Nanobody design against an RNA polymerase sigma factor

The target was an RNA polymerase sigma factor from Flavobacteriaceae, possibly a single domain of it.

Target sequence: MNQMEQEKLFMDWFDKYQGVIIKIARSFTSSADDFDDLYQEIIIQIWKSTVYFRGESSAMTWVYKVAINRATLWKKRESKRLELVKSIDLPLTLLKMDDGYPDHFEYLYEGIRKLNKIDRSLILLVLDEVSHKEISQIMGLSESAVGVRIHRVKKKLLGLIKRD

Starting nanobody, numbered sequentially along the chain: QVQLVESGGGLVQAGGSLRLSCAASGRTYGILSMGWFRQAPGKEREFVAAINYVGGTTYYADSVKGRFTISRDNAKNTVYLQMNSLKPEDTAVYYCAAPNKLSSEMDPSEVHYWGQGTQVTVSS

Predicted complex (target, then binder):
């Protein structure tokens, strides 16, 4: 694939799926600086991935999978960095206290960030109205496992954001 | 939400060199490329150079090829334009630009963010 073909393919994916990329980056980060860093890493990885896409899945499945995998790796590196900072007895809240997204859904994303990686990915796909069939393909889970797990995750998340 | 700030403009003799800088601040996550446009008095803004962030590819207007070099620092928030062998016709206000697209050459209408501009004057 030449560079001009790669640019056209990447821009098609970016135009269609940047909202998904934003949601993934937002769910794995708690500050504006971390969001910007992760988003940029995801974008670069999606660019690099274009040469390996063979159409054996939908482009959305491919982009989502690349984005989730990169975000997971980034989070592992961030956790390792945070463990180092904690060794000098610095409160973890200082590392998370600037969420640069003043958003009326702020408490929703706080709840989403408390979910494990699989549950977080599932709920983000549900928020994008992705079918359970497509979710099973993206996540590598059976459709029955997807359905059961989404039901449980919705209840868990509603409990986390419910206003008593 | 993104602010672009140019620096490095000034007066230089023909044949001389200048290096322009453009620092991007704010929420820069959606910027896929940055570049430079220029506007001479009484003329429309014209494309000068651009660099794409994801591939590192550079693009130049024909009038500046071989004389100007666009580059980006490791922090990826600052773009530079090295201008060599300057001519009086390079005299213009130079604007940093952040378009929404990867492009080999950009129309001003495709630019989402503009800087305030920096004056470059090349005397004979």
């Amino acid at each position: 694939m030449n560079q001009m073909e790669q640019e056209k393919l990447f821009m098609d994916w970016f135009d269609k799926y940047q909202g998904v990329i934003i949601k993934i980056a937002r769910s794995f980060t708690s500050s504006a600086d971390d969001f910007d860093d992760l988003y940029q890493e995801i974008i670069i990885q999606i660019w690099k991935s274009t040469v390996y896409f063979r159409g054996e899945s939908s482009a959305m499945t491919w982009v989502y999978k690349v984005a989730i995998n990169r975000a997971t790796l980034w989070k592992k590196r961030e956790s390792k960095r945070l463990e180092l900072v904690k060794s000098i007895d610095l409160p973890l809240t200082l590392l998370k206290m600037d969420d640069g997204y003043p958003d009326h859904f702020e408490y929703l994303y706080e709840g989403i960030r408390k979910l494990n990686k699989i549950d977080r990915s599932l709920i983000l796909l549900v928020l994008d109205e992705v079918s359970h069939k497509e979710i099973s393909q993206i996540m590598g889970l059976s459709e029955s496992a997807v359905g059961v797990r989404i039901h449980r995750v919705k209840k868990k998340l509603l409990g986390l954001i419910k206003r008593d | 939400q993104v602010q672009l700030v140019e620096s490095g403009g000034g007066l230089v003799q023909a044949g001389g060199s200048l290096r322009l800088s453009c620092a991007a601040s704010g929420r820069t996550y959606g910027i896929l490329s940055m570049g430079w446009f220029r506007q001479a008095p009484g003329k429309e803004r014209e494309f000068v150079a651009a660099i794409n962030y994801v591939g590192g590819t550079t693009y130049y207007a024909d009038s500046v090829k071989g004389r100007f070099t666009i580059s980006r620092d490791n922090a990826k928030n600052t773009v530079y334009l090295q201008m060599n062998s300057l001519k009086p016709e390079d005299t213009a206000v130079y604007y940093c630009a952040a378009p929404n697209k990867l492009s080999s050459e950009m129309d001003p209408s495709e630019v989402h963010y503009w800087g305030q501009g920096t004056q470059v004057t090349v005397s004979s």

All structures and changes in binding described here were computed predictions, not measurements.

1. The first variant combined Y29G in CDR1 with N100I in CDR3. The binder's Tyr29 lay against target Phe35, Asp36 and Tyr39, while its Asn100 had no consistent contact. The variant was predicted to bind worse than the starting design, which remained the parent. It could not be placed reliably on the target. Loss of the aromatic ring was a plausible cause, although neither mutation was tried alone.

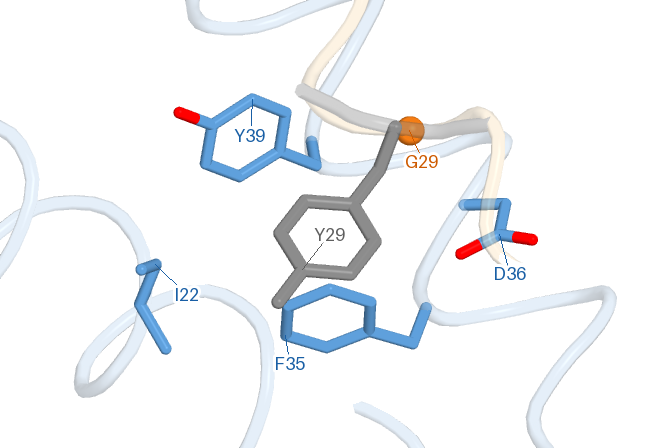
Y29G overlaid on the parent's pose, with the old side chain in gray, the new residue in orange and target Ile22, Phe35, Asp36 and Tyr39 in blue. Throughout, dashed lines are the polar contacts of just the one model drawn; the text counts only contacts that most of the models share.

2. K101S and L102G shortened two CDR3 residues: Lys101, which grazed target Met11, and Leu102, which rested on target Phe10 and Met11. The pair was predicted to be damaging and was dropped. No dependable binding pose emerged, perhaps because glycine left that hydrophobic surface uncovered.

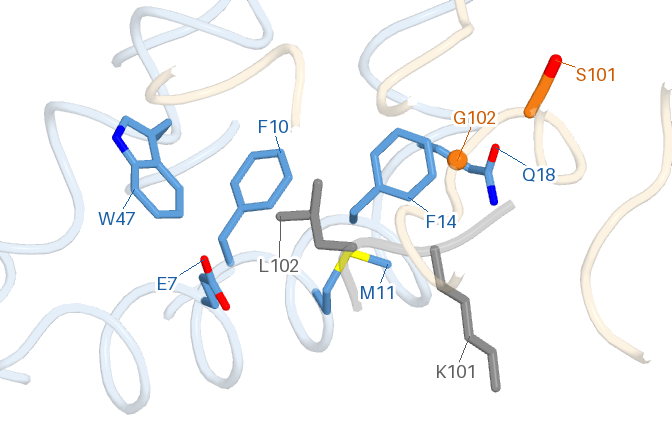
L102G and K101S overlaid on the parent's pose, near target Glu7, Phe10, Met11, Phe14 and Trp47.

3. Y29M, Y53G, V54G and G55A were made together. In the binder, Tyr29 met target Phe35, Asp36 and Tyr39, and Val54 met target Phe10 and Trp47. Binder Tyr53 and Gly55 only brushed target Gln40 and Trp47, respectively. Predicted binding was worse, and the parent stayed. The modelled complex was too uncertain to point to any one mutation.

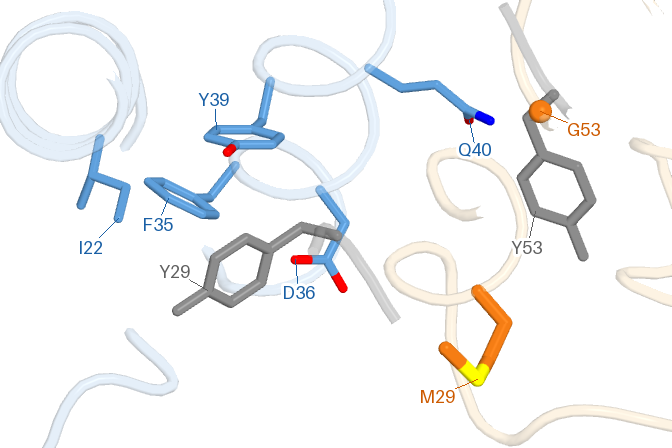
Y29M and Y53G overlaid on the parent's pose, near target Phe35, Asp36, Tyr39 and Gln40.

4. K101R replaced the CDR3 lysine that lightly touched target Met11. This variant was predicted to bind better and became the parent. Arg101 packed against target Met11 and formed a salt bridge with target Asp15, while binder Leu102 gained contact with target Glu7. Arginine's longer reach and broad charged head probably let it engage the acid while lying along the methionine.

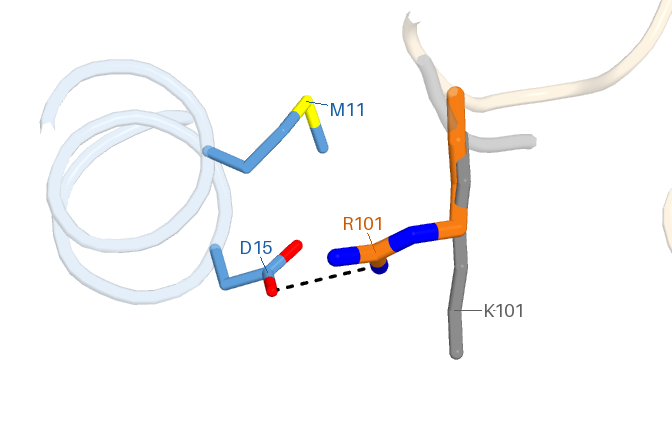
K101R beside target Met11 and Asp15.

5. G55P put proline in place of the CDR2 glycine at the edge of target Trp47. The mutation was predicted to be severely damaging and was not kept. The binder no longer had a well-defined pose. Proline may have restricted a turn that the loop needed, or crowded the tryptophan.

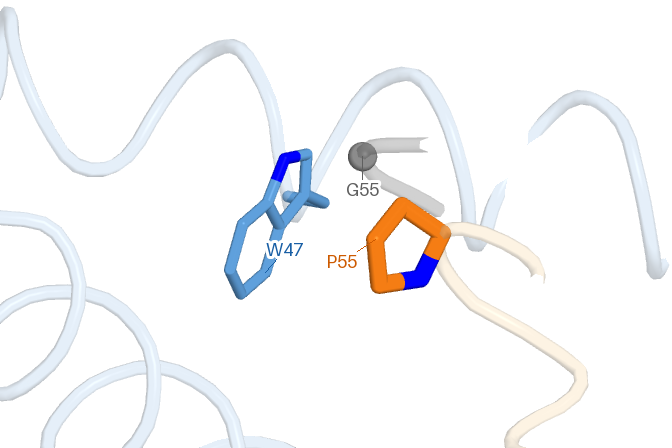
G55P beside target Trp47.

6. Y59V exchanged the CDR2 tyrosine that hydrogen-bonded to target Glu7. Much worse binding was predicted, so the parent was retained. No trustworthy complex was obtained, but valine has neither the reach nor the hydroxyl for that bond, which may explain part of the loss.

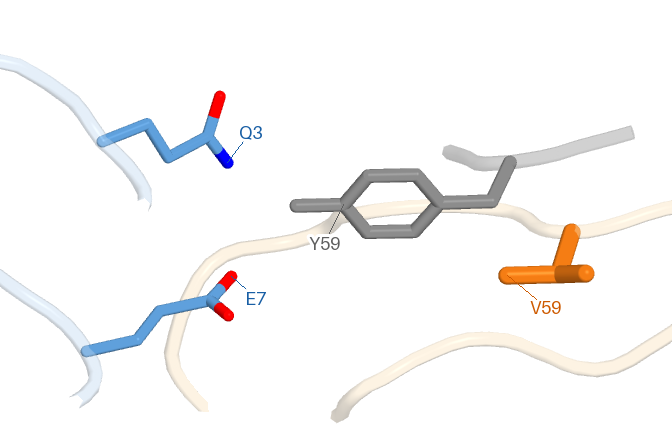
Y59V with target Gln3 and Glu7.

7. G26S added a small side chain to a CDR1 glycine that skimmed target Asp36. The variant was predicted to bind worse and was set aside. Its placement was uncertain, and so faint an original contact did not explain the result. The loop may have relied on glycine's backbone freedom.

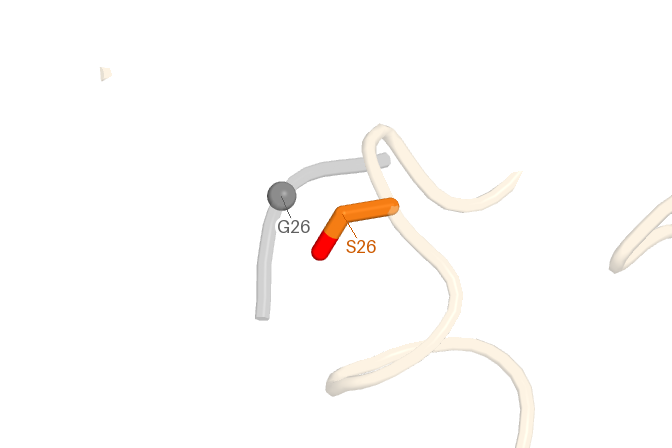
G26S overlaid on the parent's pose, with no target residue close enough to be drawn.

8. T57S removed a methyl group from the CDR2 threonine that touched and hydrogen-bonded to target Gln3. It was predicted to be advantageous and was carried forward with K101R. Ser57 kept both interactions and added a hydrogen bond to target Glu7. Without the methyl, the hydroxyl was presumably freer to turn between these polar residues.

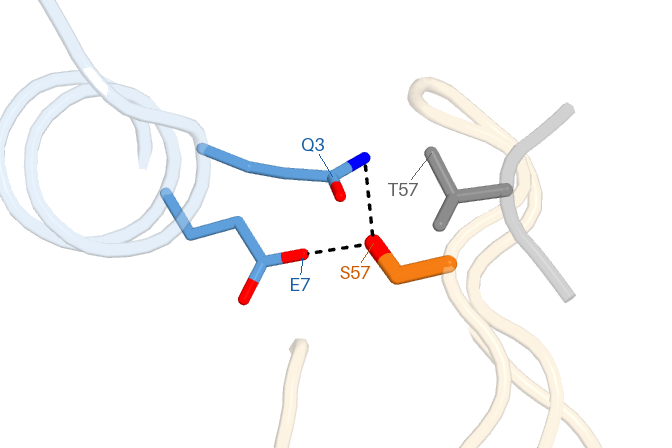
T57S with target Gln3 and Glu7.

9. V54L in CDR2 came with P99A, S103P and S104A in CDR3. Binder Val54 leaned on target Trp47 and made a backbone hydrogen bond to it, while the three CDR3 residues had no lasting contacts. Predicted binding improved, and all four mutations entered the parent. Leu54 spread across target Phe10, Ile43, Ile44 and Trp47. Binder Pro103 and Ala104 just reached target Glu7, Ala99 had no steady partner, and binder Asn52 gained contact with target Trp47. The hydrogen bonds from binder Thr28 and Ser57 to target Gln40 and Glu7, respectively, were lost, as was binder Leu32's contact with target Met11. Fuller hydrophobic packing or a reshaped CDR3 could have contributed, but the effects were not separated.

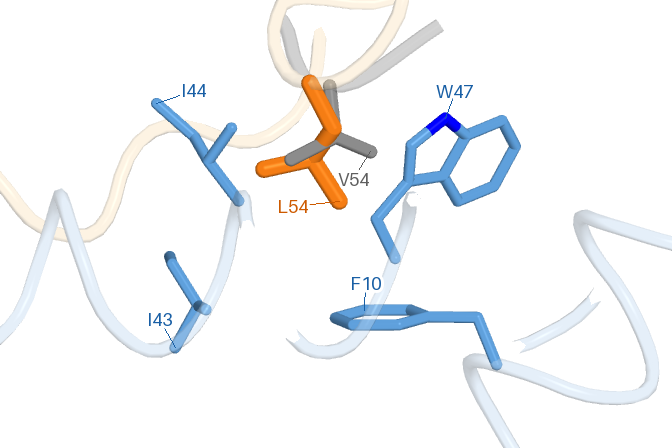
V54L among target Phe10, Ile43, Ile44 and Trp47.

10. The next variant carried N52L, L54I, S57T and L102G. Binder Asn52 hydrogen-bonded to target Glu7 and touched target Trp47, and binder Ser57 bonded to target Gln3. The two leucines shared the target's hydrophobic patch around Phe10 and Trp47. The set was predicted to bind far worse and was discarded. It gave no reliable pose, plausibly because a polar bond and a large nonpolar side chain were removed at once.

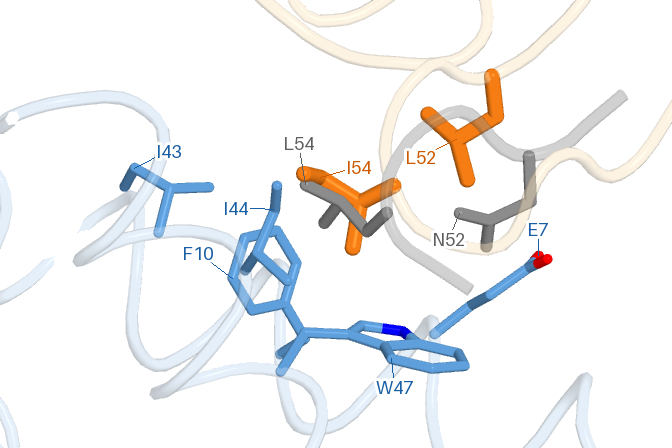
L54I and N52L with target Glu7, Phe10, Ile43, Ile44 and Trp47.

11. L32I, Y59L, R101Y and L102Y spanned all three binder loops. The old residues' target partners were Phe14 for Leu32, Gln3 and Glu7 for Tyr59, Met11 and Asp15 for Arg101, and Glu7, Phe10, Met11 and Trp47 for Leu102. The combination was predicted to be highly damaging, leaving the parent in place. New contacts could not be assigned with confidence. Giving up the salt bridge and Tyr59's hydrogen bonds probably contributed.

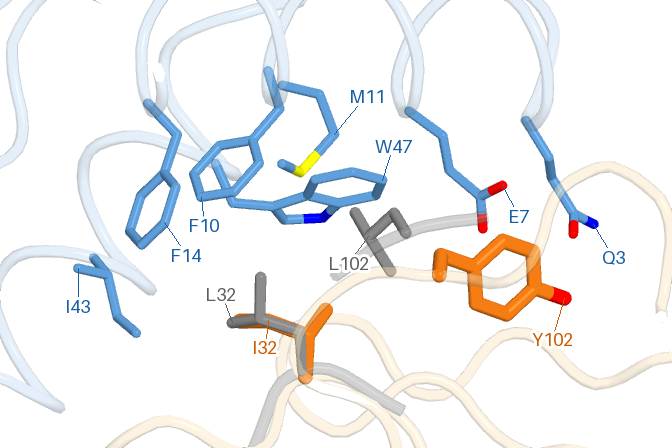
L102Y and L32I overlaid on the parent's pose, near target Glu7, Phe10, Met11, Phe14 and Trp47.

12. Y59L was then made alone, replacing the tyrosine that hydrogen-bonded to target Gln3 and Glu7. It was predicted to bind worse and was not adopted. Leu59 had no stable contact with the target. Together with Y59V, this suggested that an aliphatic side chain could not stand in for a long one with a polar tip.

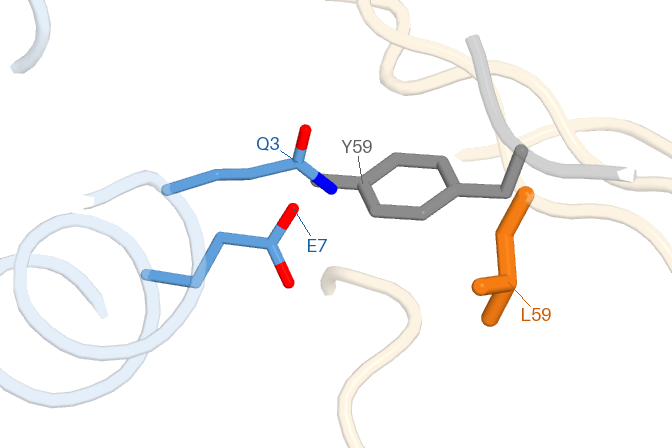
Y59L with target Gln3 and Glu7.

13. G55R introduced a long, charged side chain where the binder's glycine had just reached target Trp47. Predicted binding fell sharply, and glycine stayed. Arg55 did pack against the tryptophan, but binder Arg27, Asn52 and Leu102 lost their packing with target Asp36, Trp47 and Glu7, respectively. As with proline, the position seemed to need glycine's small size or backbone flexibility.

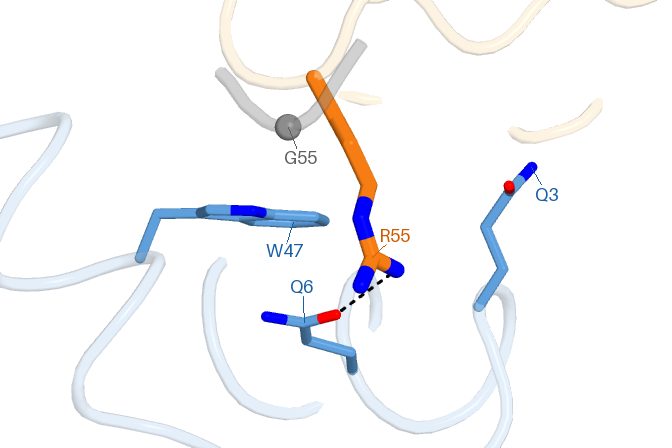
G55R near target Gln3, Gln6 and Trp47.

14. L32M, L54F, L102F and A104G were combined. Binder Leu32 touched target Phe14, binder Leu54 and Leu102 covered the patch around target Phe10 and Trp47, and binder Ala104 grazed target Glu7. This variant was predicted to bind much worse and was dropped. No convincing pose was found. Two rigid rings may have overfilled the shared patch, though the other mutations could also have mattered.

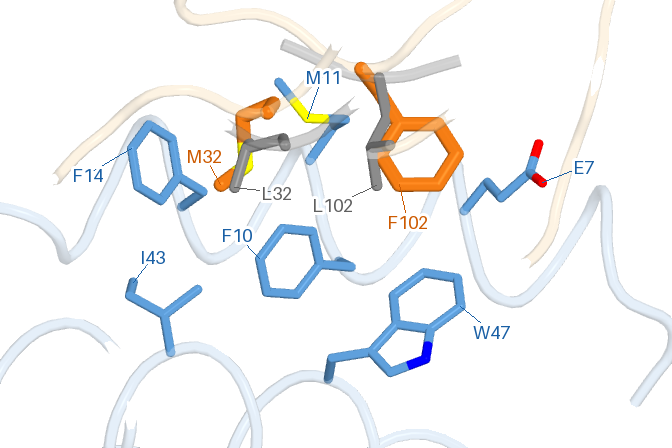
L102F and L32M with target Glu7, Phe10, Met11, Phe14, Ile43 and Trp47.

15. Y53L and N100L changed a CDR2 residue and a CDR3 residue, neither in steady contact with the target. The pair was predicted to be advantageous and joined the parent. Leu53 still had no regular partner, and Leu100 only brushed target Phe14. Binder Tyr29 gained contact with target Gln40, while binder Tyr59 lost its bond to target Gln3. These small shifts did not clearly explain the gain.

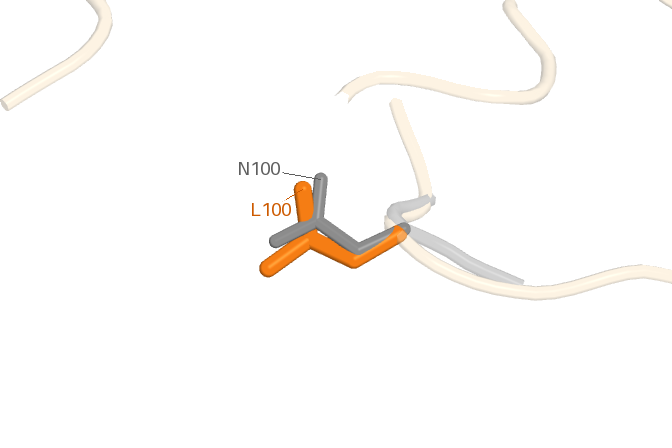
N100L, with no target residue close enough to be drawn.

16. L54V, L100N and A104S restored three starting residues, alongside E110T. Binder Leu54 covered target Phe10, Ile43, Ile44 and Trp47. In CDR3, Leu100 skimmed target Phe14, Ala104 made a backbone hydrogen bond to target Glu7, and Glu110 had no consistent contact. The set was predicted to be tolerated, with about the same binding, and the parent was kept. Val54 reached the same partners as leucine, Ser104 added a hydrogen bond to target Glu7 and contact with target Met4, and the other two made little or no contact. Elsewhere in the binder, Leu32 and Tyr59 gained contacts while Tyr29 and Asn52 lost some, so the changes may have cancelled out.

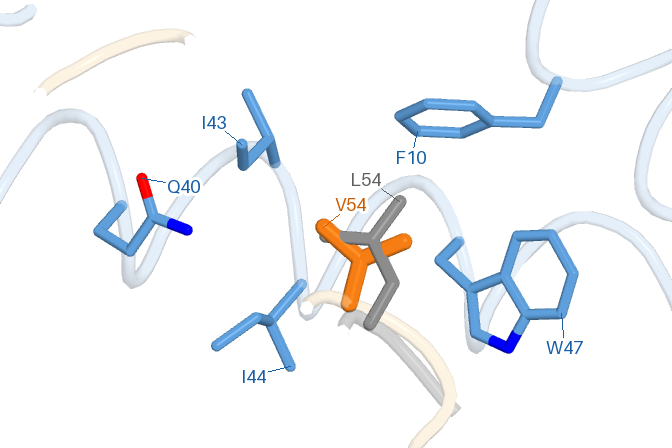
L54V among target Phe10, Gln40, Ile43, Ile44 and Trp47.

17. R27H replaced the CDR1 arginine that lay against target Asp36 and formed a salt bridge with it. Worse binding was predicted, and arginine was retained. His27 had no lasting contact, and binder Tyr29 no longer packed against target Gln40. Shorter and mostly uncharged, histidine was probably unable to hold the acid.

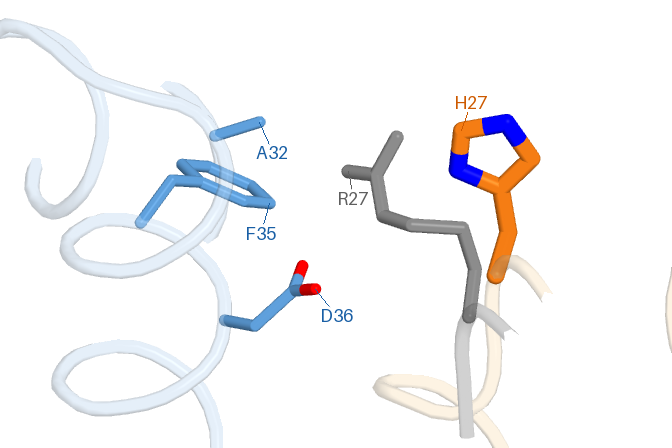
R27H near target Ala32, Phe35 and Asp36.

18. A104S added a hydroxyl to the CDR3 alanine that made a backbone hydrogen bond to target Glu7. The mutation was predicted to be roughly neutral and was not carried forward. Ser104 kept that bond and added another to the same glutamate, and binder Tyr59 regained its bond to target Gln3. The new bonds may merely have replaced bonds to water.

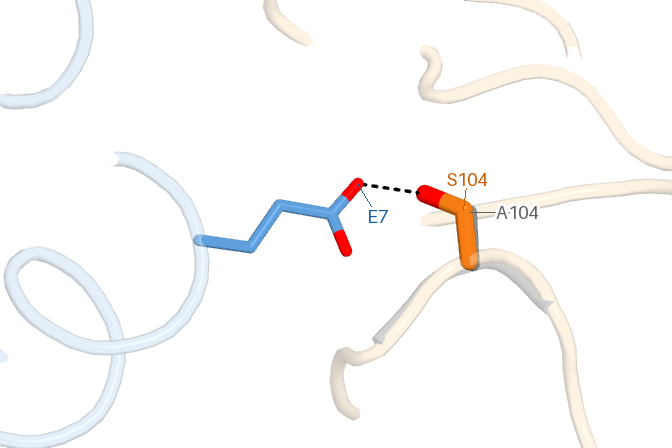
A104S beside target Glu7.

The best design was variant 15, carrying Y53L, V54L, T57S, P99A, N100L, K101R, S103P and S104A. It was predicted to bind far better than the starting nanobody, and its interface was modelled with confidence.

Final sequence: QVQLVESGGGLVQAGGSLRLSCAASGRTYGILSMGWFRQAPGKEREFVAAINLLGGSTYYADSVKGRFTISRDNAKNTVYLQMNSLKPEDTAVYYCAAALRLPAEMDPSEVHYWGQGTQVTVSS

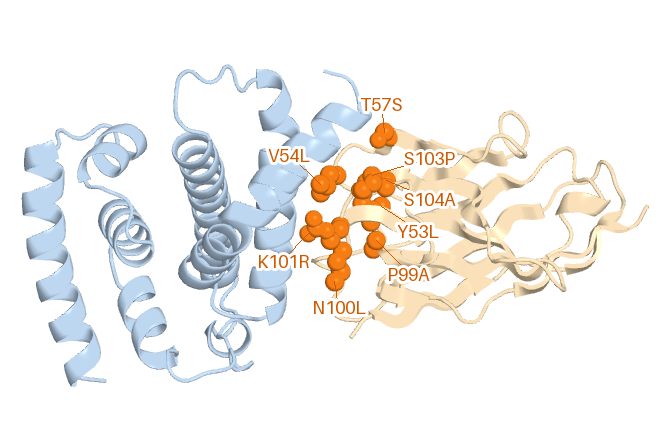
The final complex, with the target in pale blue, the binder in pale orange and the side chains that differ from the start as orange spheres.

Overall, the predictions favored aliphatic side chains on the hydrophobic face of the target's helices, formed by Phe10, Met11, Ile43, Ile44 and Trp47. Binder Leu54 and Leu102 covered it, and valine also served at position 54 in one combination. Binder Tyr29 covered a second patch at target Phe35, Asp36, Tyr39 and Gln40.

Around this packing, the predictions favored arginines at binder positions 27 and 101, paired with target Asp36 and Asp15, respectively. They also favored hydrogen-bonding partners for target Gln3 and Glu7: binder Ser57 for the glutamine, and binder Asn52, Tyr59 and the backbone at position 104 for the glutamate. An extra hydroxyl at position 104 brought no clear benefit.

The predictions argued against replacing binder Gly26 or especially Gly55, against aliphatic residues at position 59, and against histidine at position 27. Variants that removed binder Tyr29, or put glycine or an aromatic ring at position 54 or 102, were also predicted to bind worse, although those mutations were only seen in combination with others.